Scientist: What are the two chains in this design?

Colleague: The target is a carrier domain-containing protein from Myxococcota, possibly one domain of a longer protein, and the binder is a nanobody of 120 residues.

Target sequence: MEAKAHDAASIQSWCINYVARILDTAPGNINPNVEVERLGLDSSTAVALIMSLEEHLGIELMPELLFEYPTLASISKHLATKLPAAAGGA

Starting nanobody sequence: QVQLQESGGGLVQAGGSLRLSCAASGSVRYVIDADWDRQAPGKQRELVATIKLNGRTEYADSVKGRFTISRDNAKNTVYLQMNSLKPEDTAVYYCNALILLRSRPMDNYWGQGTQVTVSS

The two are predicted to dock like this:
């Protein structure tokens, strides 16, 4: 249940792989410092990313997180500090 | 089951104002994007205003500057403030929303419509 640690790098890598699959491109083509809107995600795809990330991390996420943290890098950094398991170290 | 319910329509004199509401109820996790459309008798349905998840808005040229779309995410409700109303704004107004369900599928829903009648 709380067996795996999540840090900013692992969250970002997961997001990159997810977005690459959605955009049908290689992960190396996904720049995590570009706003997700500019990467080509529409509203439905952006919400799908957040909800899949919610399932992956096991915590409740709000879709509007992308407005405060609009890049994969920034949201990954934020989420790494927010996790209940991260607060306990796991 | 999700339902969208419009309210706030009615009869108003030209130059007046109305505020329409569109409340989403049921298994709603989040209202993602929403539109207001309208249809006058004998005319095609027309997109009036759009609000996106990121808060961006777009308006038909015929209503720009007079209408304002907004949302209250805590209430799962979308609004259309209609000012400086004209007889040509007379129509049934429908809301449409892309909604994230609690069970995770996303889908579009339409309300039943609310009549707006503007008399000269």
């Amino acid at each position: 249940m709380e067996a795996k640690a999540h840090d900013a790098a692992s969250i970002q890598s997961w997001c990159i792989n997810y977005v690459a699959r959605i955009l049908d491109t290689a992960p190396g083509n996904i720049n995590p410092n570009v706003e997700v809107e500019r990467l080509g995600l529409d509203s439905s795809t952006a919400v799908a990313l957040i909800m899949s990330l919610e399932e992956h991390l096991g915590i409740e996420l709000m879709p509007e997180l992308l407005f405060e943290y609009p890049t994969l890098a920034s949201i990954s950094k934020h989420l790494a500090t927010k996790l209940p398991a991260a607060a306990g170290g796991a | 089951q999700v339902q969208l319910q419009e309210s706030g329509g009615g009869l108003v004199q030209a130059g007046g104002s109305l505020r329409l509401s569109c409340a989403a109820s049921g298994s709603v996790r989040y209202v993602i994007d929403a539109d207001w459309d309208r249809q006058a008798p004998g005319k095609q349905r027309e997109l009036v205003a759009t609000i996106k998840l990121n808060g961006r808005t777009e308006y038909a040229d015929s209503v720009k500057g007079r209408f304002t779309i907004s949302r209250d995410n805590a209430k799962n409700t979308v609004y259309l403030q209609m000012n400086s109303l004209k007889p040509e704004d007379t129509a049934v107004y429908y809301c449409n929303a892309l909604i994230l369900l609690r069970s995770r599928p996303m889908d579009n829903y339409w309300g039943q419509g609310t009549q707006v009648t503007v008399s000269s």

Colleague: Residues are numbered straight along each chain, not by an antibody scheme. Structures and outcomes here are all computed: every gain or loss in binding is a prediction, and none has been measured.

Scientist: Where does the nanobody sit?

Colleague: On a mostly greasy patch of the target, with Val47, Met51, Pro63, Leu66 and Phe67 among its nonpolar residues. Acidic residues, including Glu37, Glu54 and Glu64, lie around it, and Ser43 adds a polar spot. In the starting model all three CDRs take part. From CDR1, Arg29 pairs with target Glu54, Tyr30 lies against Pro63 and Glu64, Ile32 touches Ser43 and Val47, and Asp33 hydrogen-bonds to Ser43. CDR2 brings Leu53, Asn54 and Arg56, the last in a salt bridge with Glu37. CDR3 adds Leu98, Leu100, Arg104 and Met106.

Scientist: Trial 1 is L53V, in CDR2. What does a smaller nonpolar side chain do there?

Colleague: Predicted affinity increases, so Val53 enters the template. Leu53 rests on the target's Pro63 and Phe67. Val53 keeps Pro63, gives up Phe67, and picks up Ser43 and Leu66. The compact side chain perhaps fits better among these neighbors while staying nonpolar.

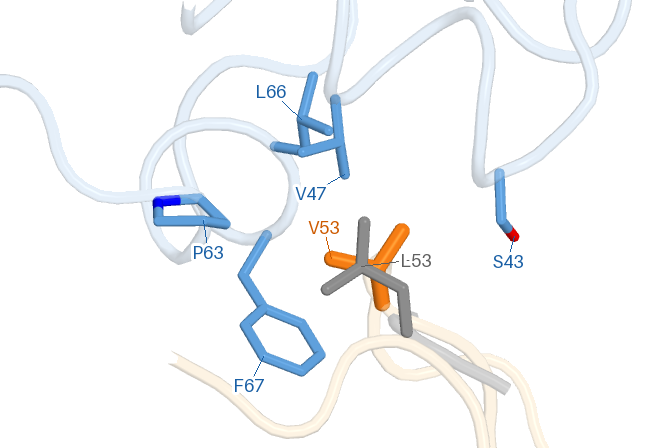
Close-up of L53V, with the old side chain in gray, the new one in orange and target residues Ser43, Val47, Pro63, Leu66 and Phe67 in blue. Throughout, dashed lines are the polar contacts of just the one model drawn; the text follows the consensus of the predictions, so the two can differ.

Scientist: Trial 2 is D33E, in CDR1. The charge stays and the side chain grows. Does that matter?

Colleague: It is predicted to be damaging, and the template keeps Asp33. Both versions hydrogen-bond to target Ser43, and Glu33 even adds packing against it, while Arg104 of the nanobody gains a hydrogen bond to the backbone of Met51. The contact list looks richer, so it doesn't explain the loss. The extra length may simply suit this spot poorly.

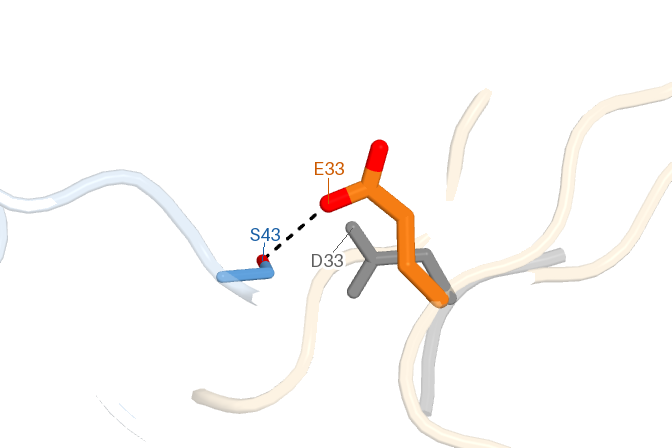
Close-up of D33E beside target residue Ser43.

Scientist: Trial 3 is L100W, in CDR3, where Leu100 meets Met51. Is a big aromatic useful here?

Colleague: Computed binding goes down, and Leu100 stays. Trp100 reaches more of the target, touching Val47, Ile50 and Pro63 as well as Met51. More contact doesn't mean better binding in this case; one possible reason is that so bulky a side chain is hard to accommodate.

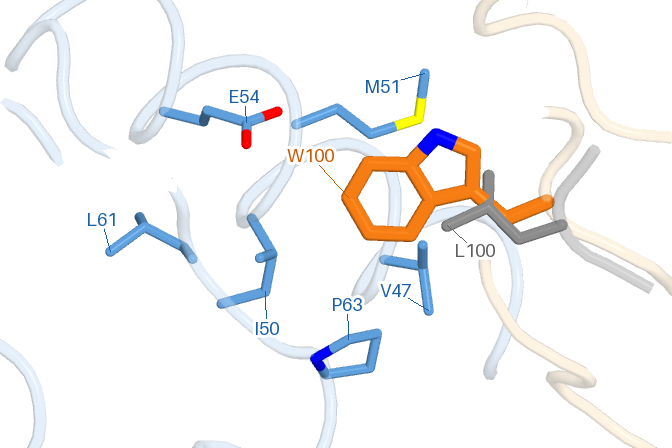
Close-up of L100W with target residues Val47, Ile50, Met51, Glu54, Leu61 and Pro63.

Scientist: Trial 4 is I32V, in CDR1. It trims one carbon from a side chain lying on Ser43 and Val47.

Colleague: The change is predicted to be tolerated, with binding essentially level, so the template stays as it is. Val32 touches the same two target residues as Ile32. Both side chains are nonpolar and similar in shape, which probably explains the small effect.

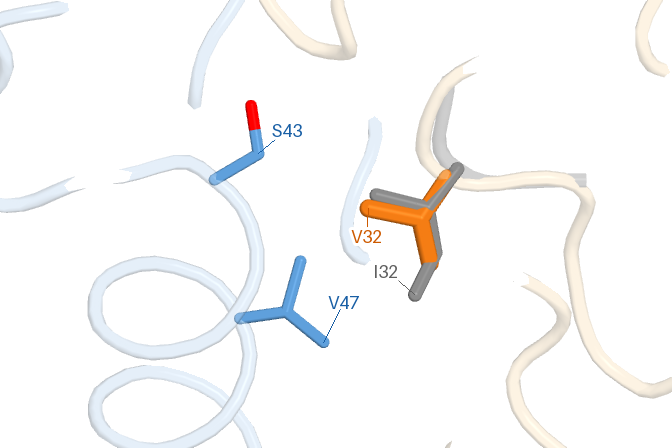
Close-up of I32V with target residues Ser43 and Val47.

Scientist: Trial 5 is Y30H, also in CDR1. Tyr30 covers Pro63 and Glu64. Can a histidine stand in?

Colleague: It can, as far as the prediction goes: the change is harmless but brings no gain, and Tyr30 remains. His30 still lies on Pro63 and Glu64 and adds a hydrogen bond to Glu64. Nearby, Ile32 gains Pro63, while Val53 loses Ser43 and Leu66. These gains and losses may offset one another.

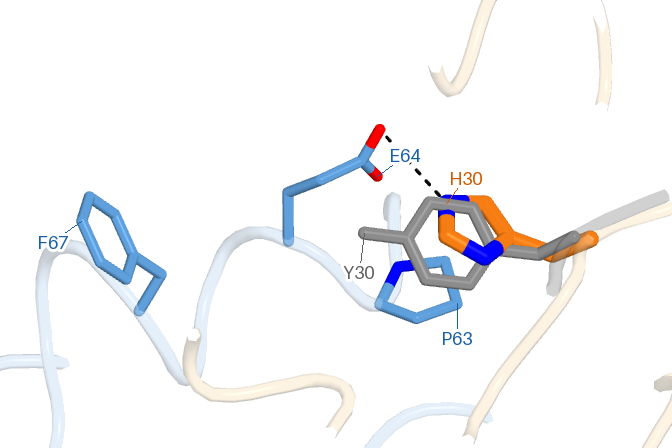
Close-up of Y30H with target residues Pro63, Glu64 and Phe67.

Scientist: Trial 6 is N54F, in CDR2. It swaps a polar side chain, hydrogen-bonded to target Glu37, for a large aromatic one.

Colleague: Predicted affinity increases by a wide margin, and Phe54 joins Val53 in the template. The hydrogen bond to Glu37 goes, but Phe54 now lies against Val36, Glu37, Asp42, Ser43, Ala46 and Leu66. A broad nonpolar ring likely gains more from this partly greasy surface than one polar contact provides.

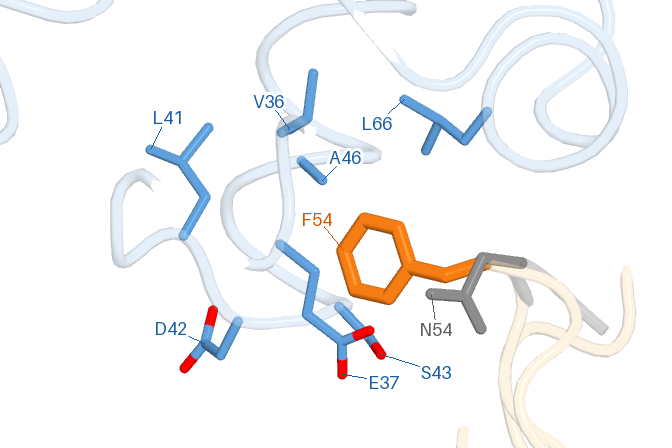
Close-up of N54F with target residues Val36, Glu37, Leu41, Asp42, Ser43, Ala46 and Leu66.

Scientist: Trial 7 is G55M, right beside it. Gly55 has no side chain and only grazes Phe67. Does filling that space help?

Colleague: No, the change is predicted to be harmful, and Gly55 stays. Met55 does settle against Phe67, a reasonable nonpolar pairing, yet computed binding drops. The new contact doesn't account for that. Glycine is unusually flexible, so losing it may cost the loop something.

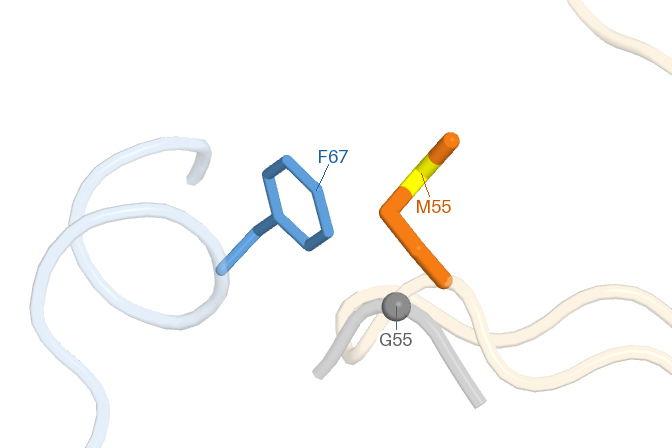
Close-up of G55M with target residue Phe67.

Scientist: Trial 8 is D107E, near the end of CDR3. What does Asp107 touch?

Colleague: Nothing on the target in any lasting way, and neither does Glu107. Computed binding stays about level, and the template keeps Asp107. The two side chains carry the same charge, so a small effect away from the interface is unsurprising.

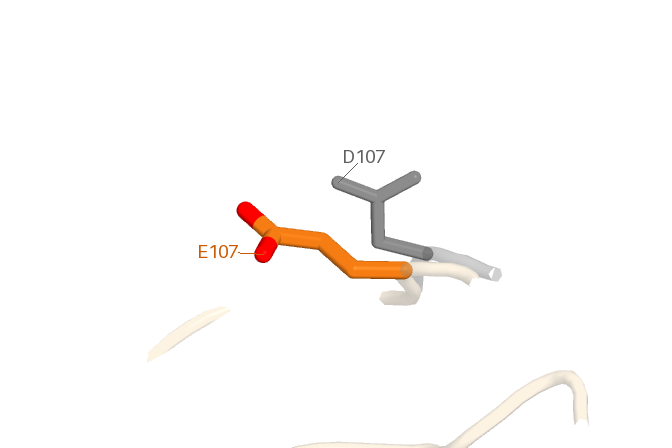
Close-up of D107E, with no target residue close enough to be drawn.

Scientist: Trial 9 returns to CDR1 with I32Q. Valine has already been tried there; this one is polar.

Colleague: Predicted affinity decreases sharply, and Ile32 stays. Ile32 sits on Ser43 and Val47, whereas the model with Gln32 is too uncertain to say what the new side chain touches. Taken with the tolerated valine, the result suggests that this position needs a nonpolar side chain.

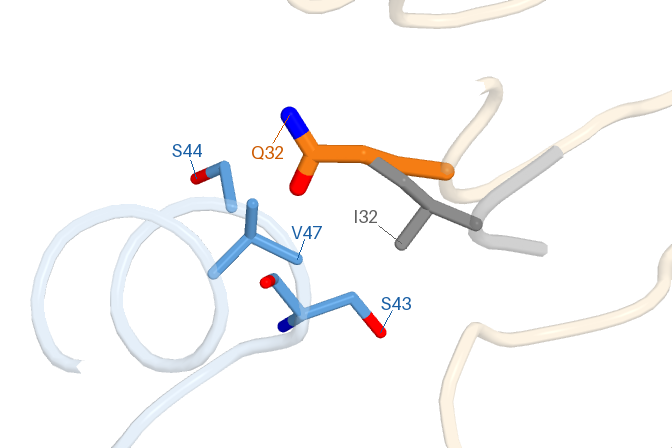
Close-up of I32Q with target residues Ser43, Ser44 and Val47.

Scientist: Trial 10 is D33E again, now with Val53 and Phe54 both in the template. Is the answer the same?

Colleague: The direction is the same, but the predicted loss is now large. Asp33 remains. Glu33 again keeps the hydrogen bond to Ser43 and packs against it, and the backbone of Val53 gains a hydrogen bond to Ser43. As before, the contacts don't show why binding suffers. Two trials now favor the shorter acid.

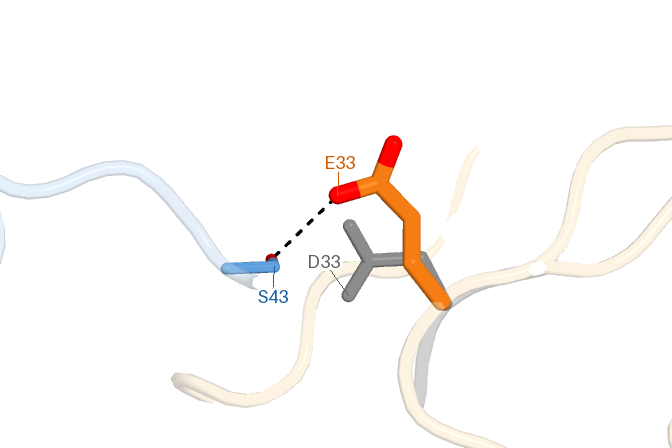
Close-up of D33E beside target residue Ser43, in the template with Phe54.

Scientist: Trial 11 is R104L, in CDR3. It removes a positive charge near Met51 and Glu54.

Colleague: It is predicted to be tolerated, with no real shift either way, and Arg104 is kept. In this template Arg104 only skims Met51, and Leu104 makes no steady contact at all. With so little contact to lose, a small effect is plausible.

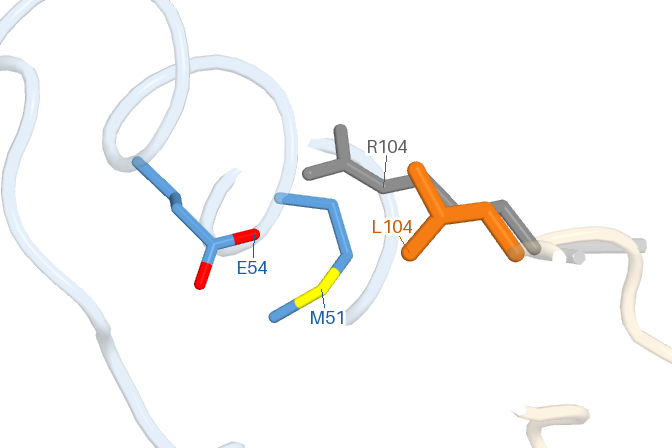
Close-up of R104L with target residues Met51 and Glu54.

Scientist: Trial 12 is L100Q. It puts an amide where Leu100 lies on Met51.

Colleague: Computed binding goes down steeply, so Leu100 stays. Gln100 still touches Met51, but the neighborhood shifts: Arg29 loses its packing on Met51 and its hydrogen bond to the backbone of Leu61, and Tyr30 trades Glu64 for Val47. A polar side chain is probably a poor match for this greasy spot, and the lost Arg29 contacts may add to the cost.

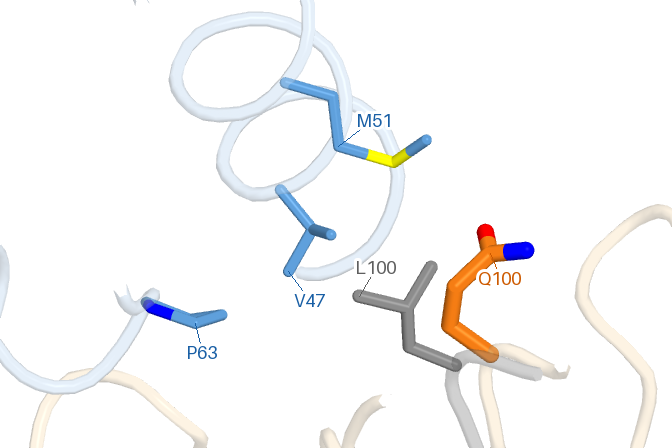
Close-up of L100Q with target residues Val47, Met51 and Pro63.

Scientist: Trial 13 is V53R. Acidic residues are close by, so does a positive charge find a partner?

Colleague: Not one the model can show. The change is predicted to be strongly damaging, and the template keeps Val53. Val53 nestles against Ser43, Pro63 and Leu66, while the placement of Arg53 is too uncertain to read. A long, charged side chain is likely ill suited to a place that valine fills with nonpolar contact.

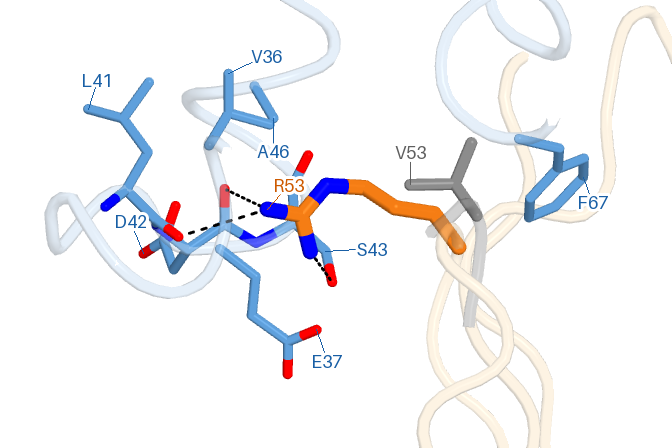
Close-up of V53R with target residues Val36, Glu37, Leu41, Asp42, Ser43, Ala46 and Phe67.

Scientist: Trial 14 is L100I. This one keeps the side chain nonpolar and the same size, and alters only its branching.

Colleague: Even so, predicted affinity decreases by a large amount, and Leu100 holds its place. Ile100 still packs against Met51, but Arg29 again loses both Met51 and the hydrogen bond to the Leu61 backbone. Since size and polarity hardly change, the shape of leucine seems to matter here.

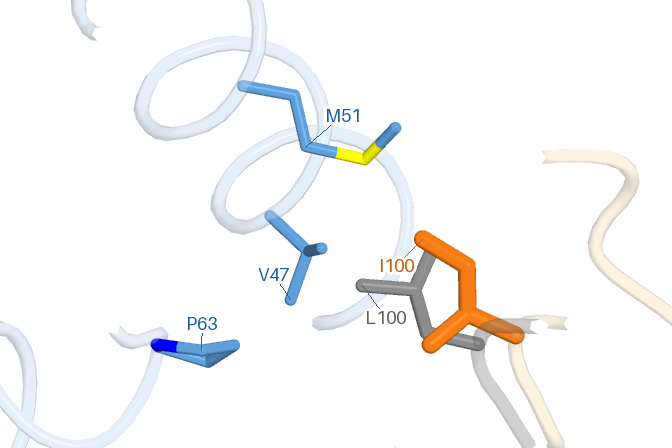
Close-up of L100I with target residues Val47, Met51 and Pro63.

Scientist: Trial 15 is F54Q. It puts a polar side chain back at position 54.

Colleague: That is predicted to be very harmful, and Phe54 stays. Of the six target residues Phe54 touches, Gln54 keeps only Leu66, and Arg29 loses its packing on Met51. This fits the earlier result with Asn54: polar amides seem unable to replace the aromatic ring's broad contact.

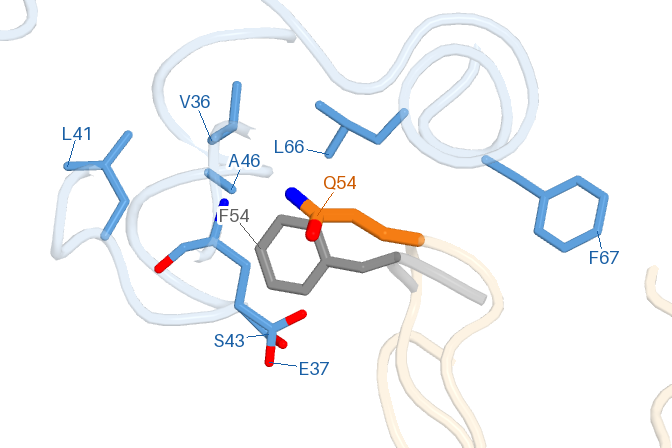
Close-up of F54Q with target residues Val36, Glu37, Leu41, Ser43, Ala46, Leu66 and Phe67.

Scientist: Trial 16 is V53F, next to Phe54. Do two aromatic side chains fit side by side?

Colleague: They appear to, but without profit: the change is predicted to be neutral, and Val53 is retained. Phe53 packs on Ser43, Ala46, Val47, Pro63, Leu66 and Phe67, and its backbone hydrogen-bonds to Ser43. Meanwhile Phe54 loses Asp42, Ser43 and Leu66. The new ring may partly take over surface that Phe54 already uses.

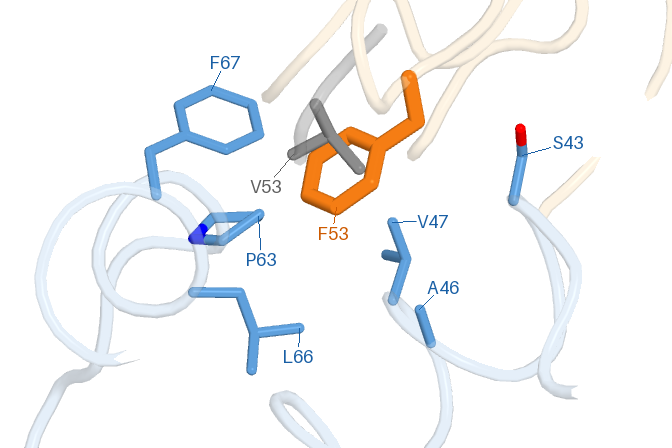
Close-up of V53F with target residues Ser43, Ala46, Val47, Pro63, Leu66 and Phe67.

Scientist: Trial 17 is P105E, in CDR3. Does position 105 meet the target?

Colleague: Neither Pro105 nor Glu105 makes a steady contact, yet the change is predicted to be advantageous, and Glu105 enters the template. The contacts don't explain this gain. An indirect effect on the loop is possible, but nothing here demonstrates one.

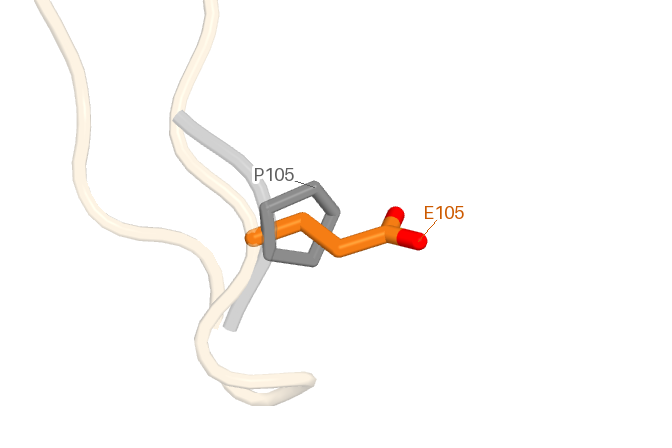
Close-up of P105E, with no target residue close enough to be drawn.

Scientist: Trial 18 is R56S, in CDR2. Arg56 began in a salt bridge with Glu37. Is that still so?

Colleague: In the current template it only brushes Glu37. Losing it is predicted to be harmless, with computed binding roughly unchanged, and Arg56 stays. Ser56 hydrogen-bonds to Glu37, and Lys52 of the nanobody forms a salt bridge with the same residue. That replacement charge pairing may be why so little changes.

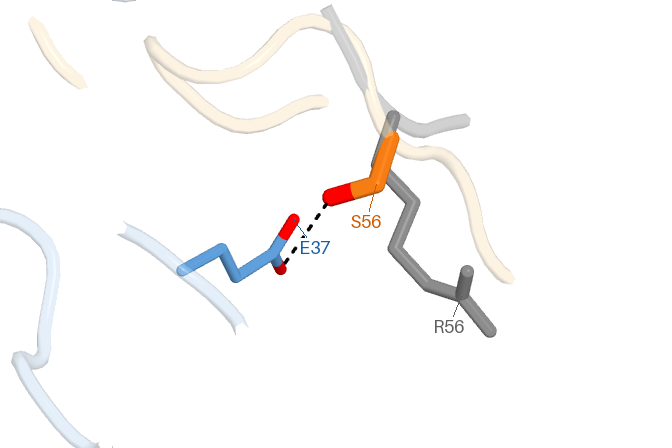
Close-up of R56S with target residue Glu37.

Scientist: Trial 19 is D107E once more, now with Glu105 in the template.

Colleague: Predicted affinity barely moves, as before, and Asp107 stays. Neither acid has a steady contact with the target, which fits the lack of effect.

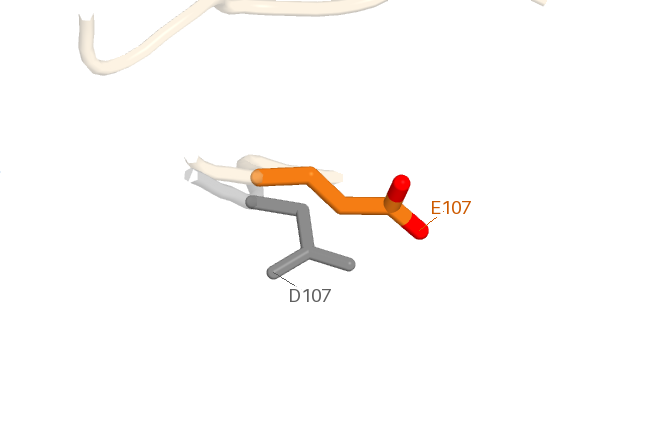
Close-up of D107E in the template with Glu105, with no target residue close enough to be drawn.

Scientist: Which design is the overall best, then?

Colleague: The template with L53V, N54F and P105E. Its predicted affinity is far above that of the starting design.

Final nanobody sequence: QVQLQESGGGLVQAGGSLRLSCAASGSVRYVIDADWDRQAPGKQRELVATIKVFGRTEYADSVKGRFTISRDNAKNTVYLQMNSLKPEDTAVYYCNALILLRSREMDNYWGQGTQVTVSS

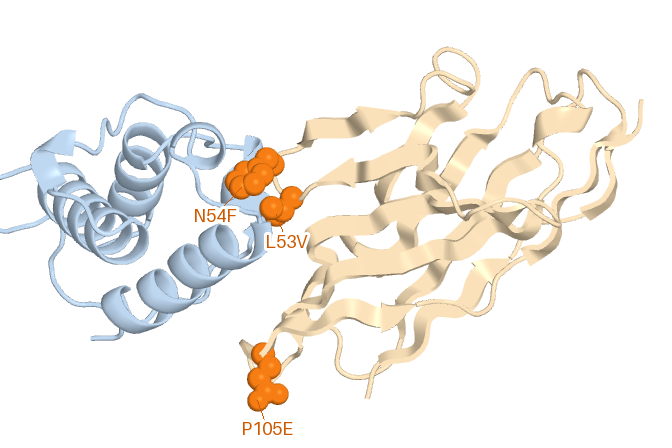
The whole final complex, with the target in pale blue, the binder in pale orange and the side chains that differ from the start as orange spheres.

Scientist: So what does this target want from a binder?

Colleague: The predictions favor nonpolar side chains of the right shape over the greasy patch. Position 54 wants a large aromatic: Phe54 spans Val36 to Leu66, and both amides fare much worse. Position 53 wants a nonpolar residue. Valine beats leucine in the one comparison made, phenylalanine is tolerated beside Phe54, and arginine is to be avoided. Position 100 wants leucine itself, since tryptophan, glutamine and isoleucine all lose. Position 32 accepts isoleucine or valine against Ser43 and Val47, but not glutamine.

Scientist: And the polar positions?

Colleague: Position 33 favors aspartate over the longer glutamate, facing Ser43. Position 30 takes tyrosine or histidine over Pro63 and Glu64. Position 55 is better left as glycine than filled with methionine. Positions 56, 104 and 107 tolerate the changes tried. Arg29, Leu98 and Met106 also contact the target, but no trial changes them, so their importance is untested. Glu105 helps in the prediction for reasons the contacts don't reveal, so it is a result to note, not a rule to generalize. One caution runs through the trials: added contacts alone, as with Trp100 or Met55, don't guarantee stronger predicted binding.